# Reading an Antibody Interface on a Rhodanese-like Protein

The starting design is an antibody Fv whose heavy and light chains both rest against a rhodanese-like domain-containing protein from Hymenobacter. Every structure and outcome here is computed rather than measured, so the binding effects may be mistaken.

Target sequence: MVVLDVRTPEEFSTGHLRGAQNLNFRDPNFPSLLAGLDTTKTYVLYCASGNRSGKASVLMQEKGFRKLVNAGAYKDLKAAGVKTE

Starting design: VH: DVQLQESGPSLVKPSQTLSLTCSVTGDSVSRKLWSWIRKFPGNRLEYMGYVKVSGGAYYNPSLKSRISITRDTSKNQYYLDLNSVTTEDTATYYCANLNNGYWGQGTLVTVSA VL: DIVLTQSPATLSVTPGNSVSLSCRASQSVFLVLHWYQQKSHESPRLLIKAAVVRESGIPSRFSGSGSGTDFTLSINSVETEDFGMYFCQQDLVDPSTFGGGTKLEIK

The two are predicted to dock like this:
């Protein structure tokens, strides 16, 4: 399992889910950055509102990623008690 | 609009092969992960396996190589073959894409002499 | 395989009251726990994904909570259309597994 924070590096640096990997959806190279990921793993995606993570999920499905979960907004996950760092 | 529809026989004799088709409209069989799930009498659900984007498949070890899942991208269909069936294989069979929550209506297959 | 234990097996409720359904995993599934509703003669309907995220079109009276091994589906002010079966599913570890279900029925 991999937790992807698809927010900007600036957003990520101010707080993120424990163990999350940052992969900036707004990076023009985002599709190319996906090529380095193992498509057989489960990915849990989140961003600030859920909008970017939803769009990232659609793109990743089209590229053959096996299991994708849009977990929505960072603030909601933090408020629900998911550990952060 | 994505729609999945199971088709195939409703009655299969013991020792035969159960063969089902899932017809997919509104999305591409070649671009996503597509699964077979069955629901036994008594409401127990079992995940059977899936076809990968690559065309290969994953099978639940519980089915012990009796299972084959394949696809035909030109027809936008994928298939379940379950060999050597017994009455314990009587269930409602669903095709599904779990990532997006899409399920077919289900088809009841009874295995009976 | 990861075992999901749902409790109670049956839950009787008067419409308008609220209920909570439990799902416990034999090992941590983090957030990769989904909730489905299945009414008689229908296919399963995804309600909650990732333990806490309500699917588009699902009424706000449905909510999910928990992470790791203990998960809860809550239904505030149950409506008559809510009666049926509820299943949890983990999709973190292959094979994906389902709970045994909770039947929600009219009291």
């Amino acid at each position: 399992m991999v937790v992807l924070d698809v927010r900007t590096p600036e957003e990520f640096s101010t707080g993120h889910l424990r163990g999350a990997q940052n992969l900036n959806f707004r990076d023009p190279n985002f599709p190319s950055l996906l090529a380095g990921l193992d498509t057989t793993k489960t990915y849990v995606l989140y961003c600030a509102s859920g909008n970017r993570s939803g769009k990232a999920s659609v793109l990743m499905q089209e590229k053959g990623f096996r299991k994708l979960v849009n977990a929505g907004a960072y603030k909601d996950l933090k408020a629900a008690g998911v550990k952060t760092e | 609009d994505v729609q999945l529809q199971e088709s195939g026989p409703s009655l299969v004799k013991p020792s035969q092969t159960l063969s089902l088709t899932c017809s997919v409209t509104g999305d591409s069989v070649s671009r996503k992960l597509w699964s077979w799930i069955r629901k036994f009498p008594g409401n127990r659900l079992e995940y059977m396996g899936y076809v990968k984007v690559s065309g290969g498949a994953y099978y639940n070890p519980s089915l012990k190589s009796r299972i084959s899942i394949t696809r035909d991208t030109s027809k936008n269909q994928y298939y379940l073959d379950l060999n050597s069936v017994t009455t314990e294989d009587t269930a409602t069979y669903y095709c599904a894409n779990l990532n997006n929550g899409y399920w077919g209506q289900g088809t009841l297959v009874t295995v009976s002499a | 395989d990861i075992v999901l234990t749902q409790s109670p097996a049956t839950l009787s409720v008067t419409p308008g009251n609220s209920v909570s359904l439990s799902c416990r995993a034999s090992q941590s599934v983090f957030l990769v726990l989904h909730w489905y509703q299945q009414k008689s003669h229908e296919s399963p309907r995804l309600l909650i994904k990732a333990a806490v995220v309500r699917e588009s079109g699902i009424p706000s009276r449905f909510s999910g909570s928990g992470s790791g091994t203990d998960f809860t589906l809550s239904i505030n002010s149950v409506e008559t259309e809510d009666f049926g079966m509820y299943f949890c599913q983990q999709d973190l570890v292959d094979p994906s597994t389902f709970g045994g279900g909770t039947k929600l029925e009219i009291k």

Binder residues carry H: for the heavy chain or L: for the light, and target residues have no prefix. Numbering runs sequentially along each chain.

The heavy chain meets helix residue Gln61 and loop residues Gly64 and Arg66. The light chain covers a largely nonpolar surface including Met1, Val3, Val44, Val69, Ala71 and Val82, while its CDR-L3 aspartates pair with Arg66 and Lys67. Each round tests a swap on the baseline, the best design so far.

## 1. L:Val93→Glu

Problem: L:Val93 in CDR-L3 has no lasting contact with the target. Can a glutamate here matter?

Solution: The modelled interaction gets much stronger, and the swap enters the baseline. L:Glu93 makes no lasting contact either, but L:Asp91 trades its salt bridge from Lys67 to Arg66, H:Leu33 meets Gly64, and H:Asn99 settles against Gln61. The extra negative charge may suit the basic Arg66–Lys67 pair from a distance.

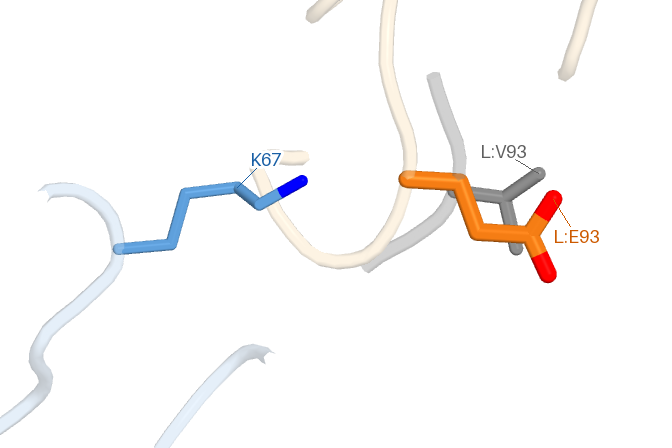
L:Val93→Glu near Lys67, with the old side chain gray, the new one orange and target residues blue. In every panel, a dashed line is a polar contact in that particular model; a bond that most other predictions lack is treated as absent in the text.

## 2. H:Lys32→Arg

Problem: H:Lys32 in CDR-H1 only grazes Gln61. What does arginine change?

Solution: The swap is predicted to be neutral, so the baseline stays. H:Arg32 forms a salt bridge with Glu62, but the cost of desolvating and ordering both side chains may cancel the gain.

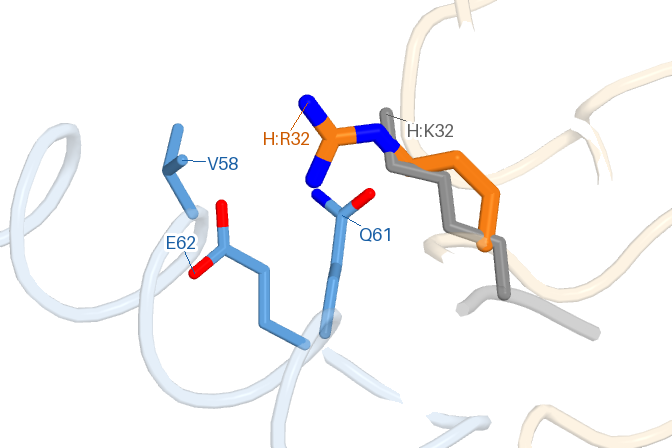
H:Lys32→Arg with Val58, Gln61 and Glu62.

## 3. L:Phe30→Leu

Problem: L:Phe30 in CDR-L1 lies against Met1, Val3, Val44 and Val82. How does leucine compare?

Solution: It is far inferior by the score. L:Leu30 retains only Met1, and L:Ala50 loses Ala71. Despite new hydrogen bonds elsewhere, the patch seems to need the breadth of an aromatic ring.

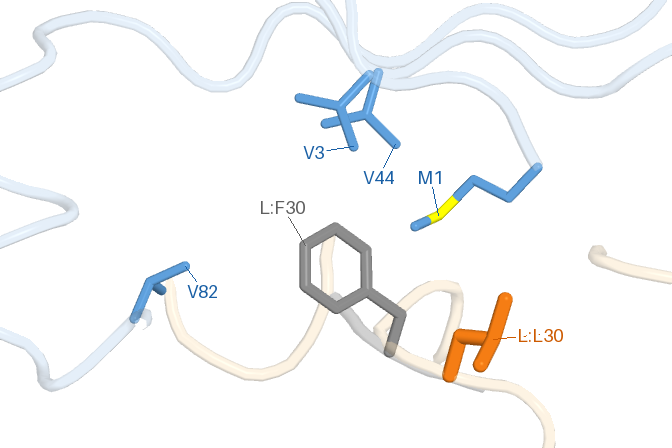
L:Phe30→Leu with Met1, Val3, Val44 and Val82.

## 4. H:Ser35→Gln

Problem: H:Ser35 in CDR-H1 makes no steady target contact. What follows from a longer polar side chain?

Solution: The modelled interaction gets weaker. H:Gln35 finds no target partner, and Arg66 loses its bonds to H:Asn99 and L:Asp91 while gaining one to H:Tyr50. The added bulk probably displaces neighbours that hold this arginine.

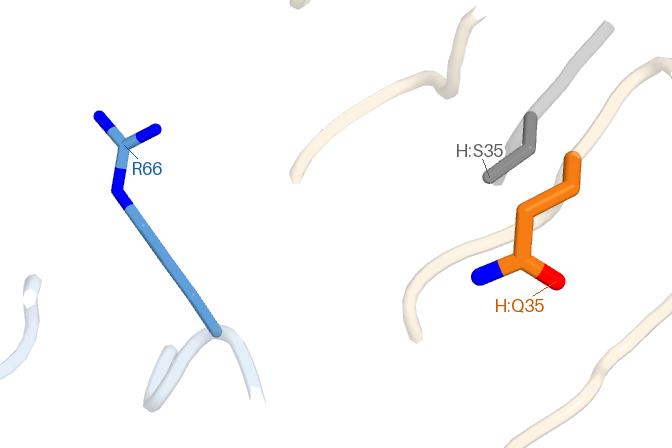
H:Ser35→Gln near Arg66.

## 5. H:Asn100→Lys

Problem: In the baseline, H:Asn100 of CDR-H3 just brushes Gln61. How does lysine fare?

Solution: This swap is predicted to be deleterious. H:Lys100 has no stable target contact, and the rest of the interface looks unchanged. Losing so light a touch explains little, though added positive charge may be unwelcome.

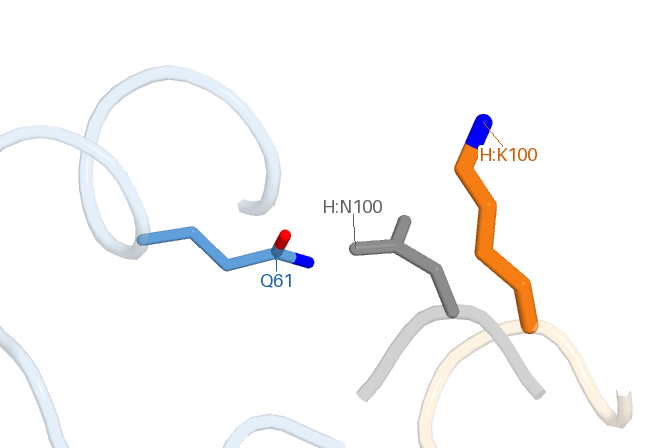
H:Asn100→Lys beside Gln61.

## 6. L:Asp94→Leu

Problem: L:Asp94 in CDR-L3 forms a salt bridge with Lys67. What happens with a hydrophobic residue of similar shape?

Solution: The modelled interaction gets much weaker. L:Leu94 leans on Arg66, but the salt bridge is gone. Nonpolar contact appears to be a poor substitute for a counter-charge beside these basic residues.

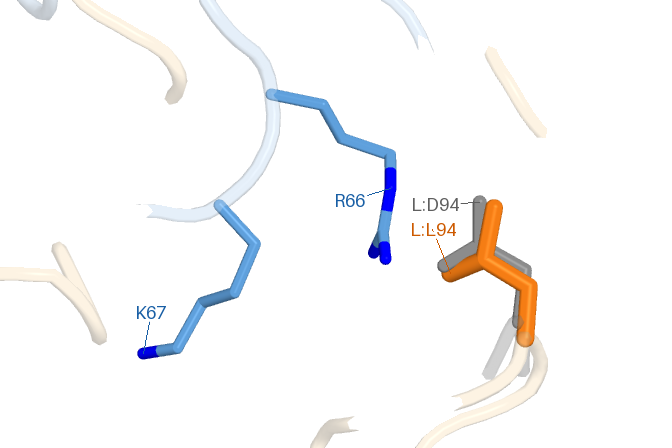
L:Asp94→Leu with Arg66 and Lys67.

## 7. L:Val32→Ser

Problem: L:Val32 in CDR-L1 nestles against Thr42 and Val69. What does a smaller, polar serine do?

Solution: The design is inferior by the score. L:Ser32 scarcely reaches Val69, and H:Asn99 loses its hydrogen bond to the Arg66 backbone. Valine's branched side chain probably fills space that serine leaves open.

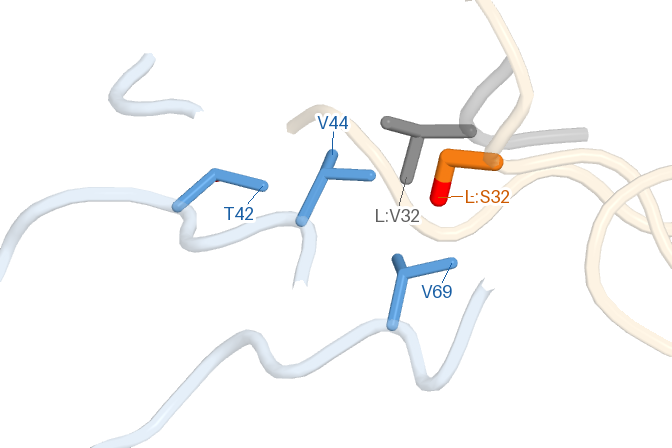
L:Val32→Ser with Thr42, Val44 and Val69.

## 8. H:Asn99→Trp

Problem: H:Asn99 in CDR-H3 touches Gln61 and hydrogen-bonds to the Arg66 backbone. How does tryptophan's large ring compare?

Solution: The swap is predicted to be severely damaging. H:Trp99 spreads over Ser57, Val58, Gln61 and Leu68, but gives up the backbone bond. A well-placed polar group seems to be worth more here than extra surface.

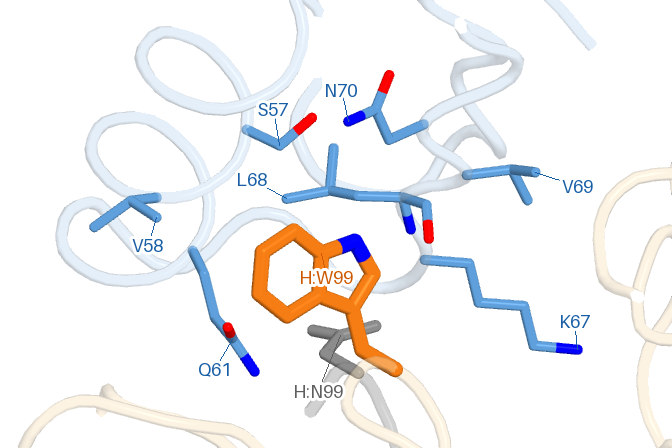
H:Asn99→Trp with Ser57, Val58, Gln61 and Leu68.

## 9. H:Leu98→Arg

Problem: H:Leu98 in CDR-H3 makes only glancing contact with Arg66. What does arginine bring?

Solution: The modelled interaction gets weaker. H:Arg98 puts its positive charge near Lys67, while H:Leu33, H:Tyr50 and H:Asn99 each lose packing against the target. Repulsion may contribute, as may the loss of a leucine that supports its neighbours.

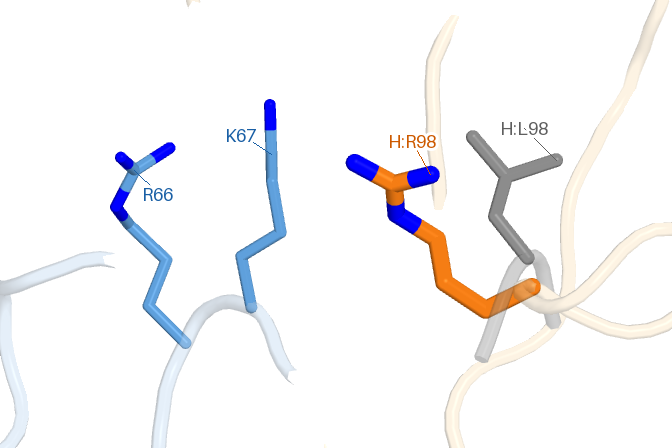
H:Leu98→Arg with Arg66 and Lys67.

## 10. L:Ser96→Glu

Problem: L:Ser96 in CDR-L3 lies just within reach of Arg66. What is the effect of an acid here?

Solution: The result is inferior by the score. L:Glu96 does form a salt bridge with Arg66, while H:Leu33 loses Gly64. Since L:Asp91 already pairs with this arginine, another carboxylate may cost more in crowding and desolvation than it returns.

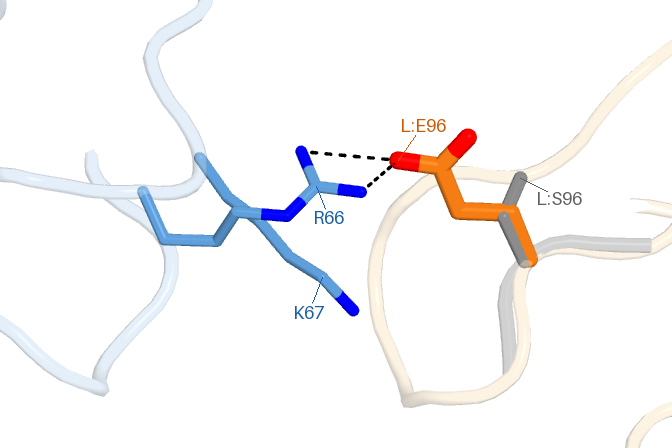
L:Ser96→Glu with Arg66 and Lys67.

## 11. L:Lys49→Tyr

Problem: Framework residue L:Lys49 skims Asn70. How does tyrosine do in its place?

Solution: The swap is predicted to be strongly deleterious. L:Tyr49 also only skims Asn70, so local contacts do not explain the drop. Farther off, L:Asp91 returns from Arg66 to Lys67 and heavy-chain packing on Gly64 and Gln61 is lost, suggesting that the ring shifts how the Fv sits.

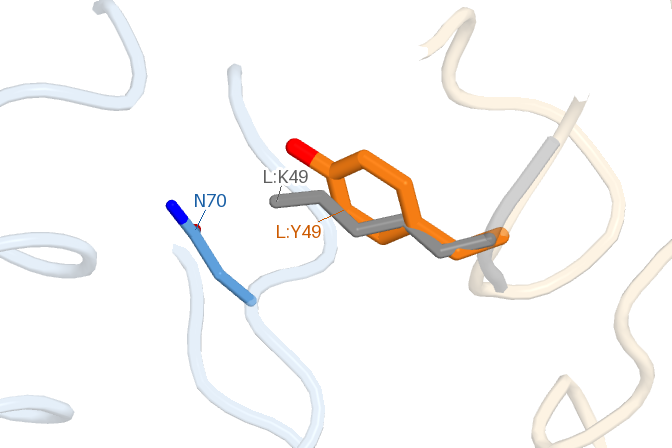
L:Lys49→Tyr beside Asn70.

## 12. H:Leu98→Asp

Problem: H:Leu98 still sits at the fringe of Arg66. What about a negative charge this time?

Solution: The modelled interaction gets far weaker. H:Asp98 holds no target contact, H:Leu33 loses Gly64, and H:Asn99 loses Gln61. With both charges faring poorly, leucine's likely role is to support the loop through nonpolar packing.

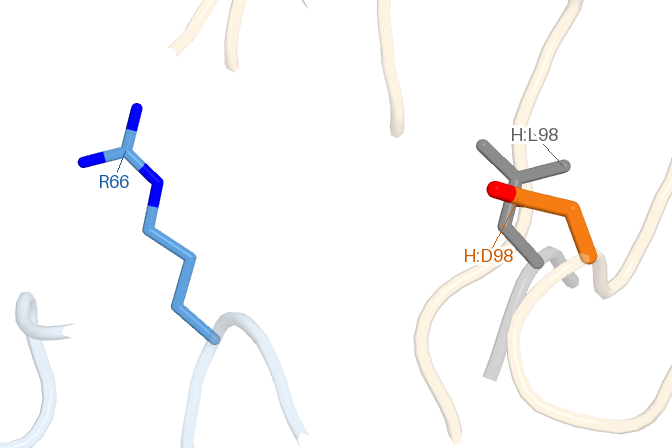
H:Leu98→Asp near Arg66.

## 13. L:Ala50→Tyr

Problem: L:Ala50 in CDR-L2 rests against Ala71. What comes of a much larger side chain?

Solution: The design is far inferior by the score. Its placement on the target is too uncertain for new contacts to be read. Plausibly, the close approach of two alanines leaves no room for a ring.

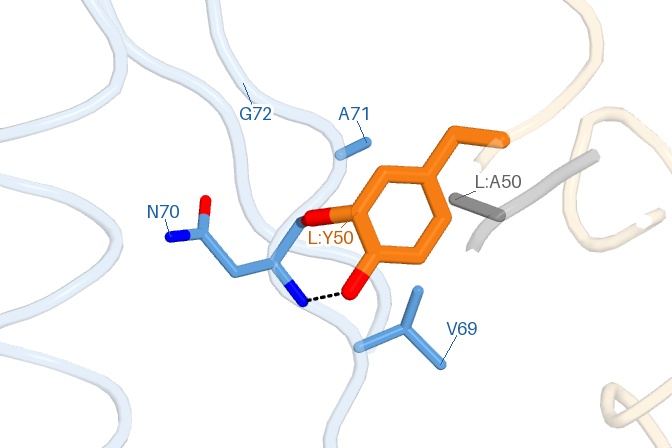
L:Ala50→Tyr with Val69, Asn70, Ala71 and Gly72.

## 14. L:Asp91→Asn

Problem: L:Asp91 in CDR-L3 holds a salt bridge with Arg66. What happens when its shape stays but its charge goes?

Solution: The swap is predicted to be beneficial and joins L:Glu93 in the baseline. L:Asn91 hydrogen-bonds to Lys67, L:Asp94 packs against that lysine, and H:Arg31 reaches Glu62. This comes despite lost packing on Gly64 and Gln61 and a closer approach of H:Lys52 to Arg66. A neutral amide may be easier to bury, especially in a loop already carrying L:Glu93 and L:Asp94.

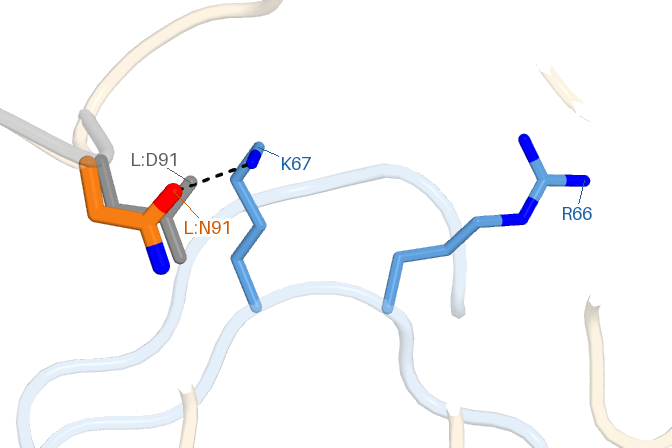
L:Asp91→Asn with Arg66 and Lys67.

## 15. H:Lys52→Asp

Problem: H:Lys52 in CDR-H2 now lies against Arg66, positive charge beside positive charge. What does reversing its charge do?

Solution: The modelled interaction gets stronger, and the swap is carried into the baseline. H:Asp52 forms a salt bridge with Arg66, and L:Phe30 picks up Val82, though L:Asp94 packs less against Lys67. The gain probably comes from turning repulsion into attraction, at an arginine that lost its acidic partner in round 14.

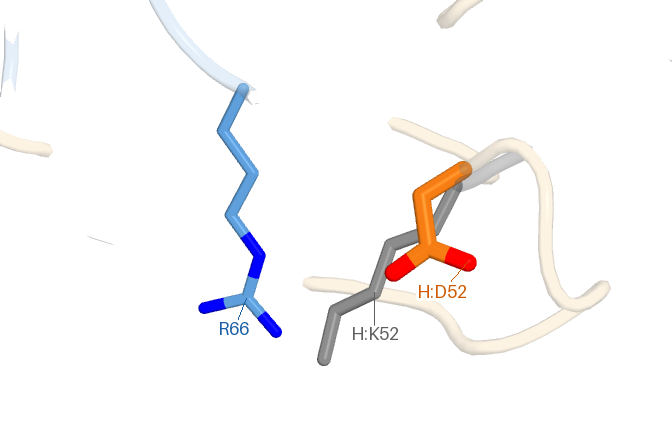
H:Lys52→Asp beside Arg66.

## 16. H:Asn99→Phe

Problem: H:Asn99 now touches Gln61 and hydrogen-bonds to the backbones of both Arg66 and Leu68. How does a ring smaller than tryptophan's fare?

Solution: It is predicted to be damaging. H:Phe99 contacts Ser57, Gln61 and Leu68, and H:Asn97 gains a hydrogen bond to Gln61. These apparently cannot repay the backbone bonds, which a phenyl ring cannot make.

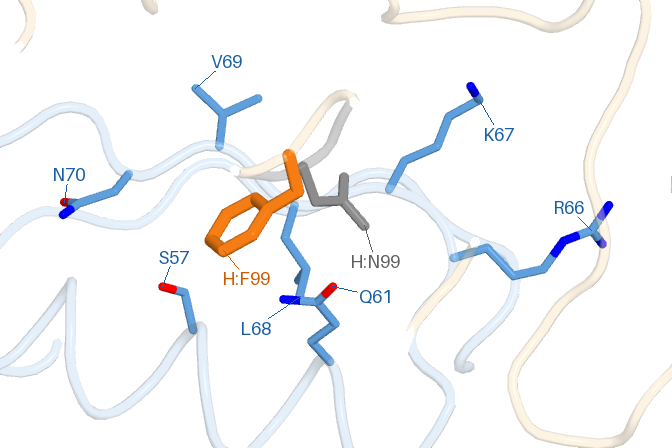
H:Asn99→Phe with Ser57, Gln61, Arg66 and Leu68.

## 17. H:Asn99→Gln

Problem: Glutamine offers the same amide that H:Asn99 presents to the Arg66 and Leu68 backbones, on a chain one carbon longer. Does the length matter?

Solution: The modelled interaction gets much weaker. H:Gln99 keeps contact with Gln61 but makes neither backbone bond, and L:Val32 loses Thr42. Together with the aromatic swaps, this suggests that the site needs an amide at just asparagine's reach.

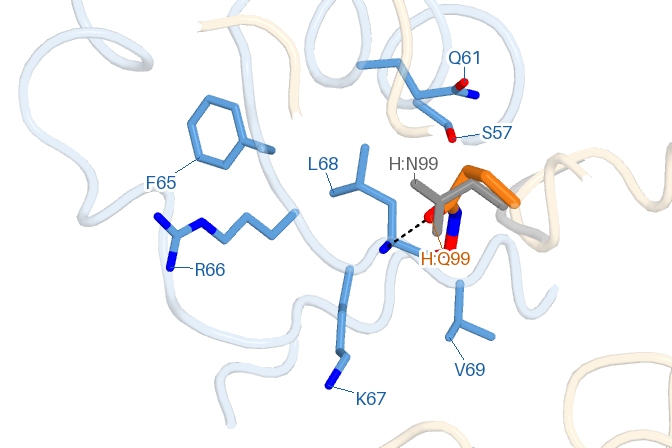
H:Asn99→Gln with Gln61, Arg66 and Leu68.

## What this target wants

The best design combines L:Val93→Glu, L:Asp91→Asn and H:Lys52→Asp. It is far superior to the start by the score, and its interface is predicted with confidence.

Final design: VH: DVQLQESGPSLVKPSQTLSLTCSVTGDSVSRKLWSWIRKFPGNRLEYMGYVDVSGGAYYNPSLKSRISITRDTSKNQYYLDLNSVTTEDTATYYCANLNNGYWGQGTLVTVSA VL: DIVLTQSPATLSVTPGNSVSLSCRASQSVFLVLHWYQQKSHESPRLLIKAAVVRESGIPSRFSGSGSGTDFTLSINSVETEDFGMYFCQQNLEDPSTFGGGTKLEIK

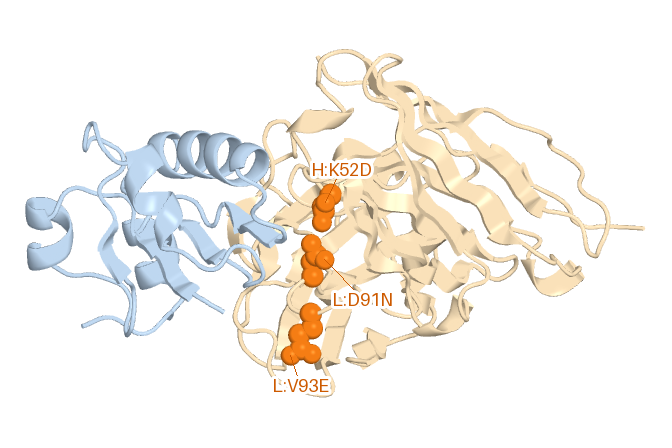
The final complex, with the target pale blue, the binder pale orange and side chains that differ from the start as orange spheres.

Around Arg66 and Lys67, the predictions favor carefully placed acids: H:Asp52 for the arginine, L:Asp94 for the lysine, and L:Glu93 nearby without direct contact. They prefer a neutral amide at L:91, hydrogen-bonded to Lys67, and the short amide of H:Asn99 against the backbones of Arg66 and Leu68.

On the nonpolar surface, they favor matching size to space. That means a broad ring at L:30 over Met1, Val3, Val44 and Val82, a branched valine at L:32 against Thr42 and Val69, and a small alanine at L:50 facing Ala71.

They disfavor extra bulk at H:35, H:99 and L:50, tyrosine at L:49, either charge at H:98, lysine at H:100 and glutamate at L:96. A new salt bridge or a wider contact area does not by itself improve predicted binding, so each swap must also be judged by what it displaces.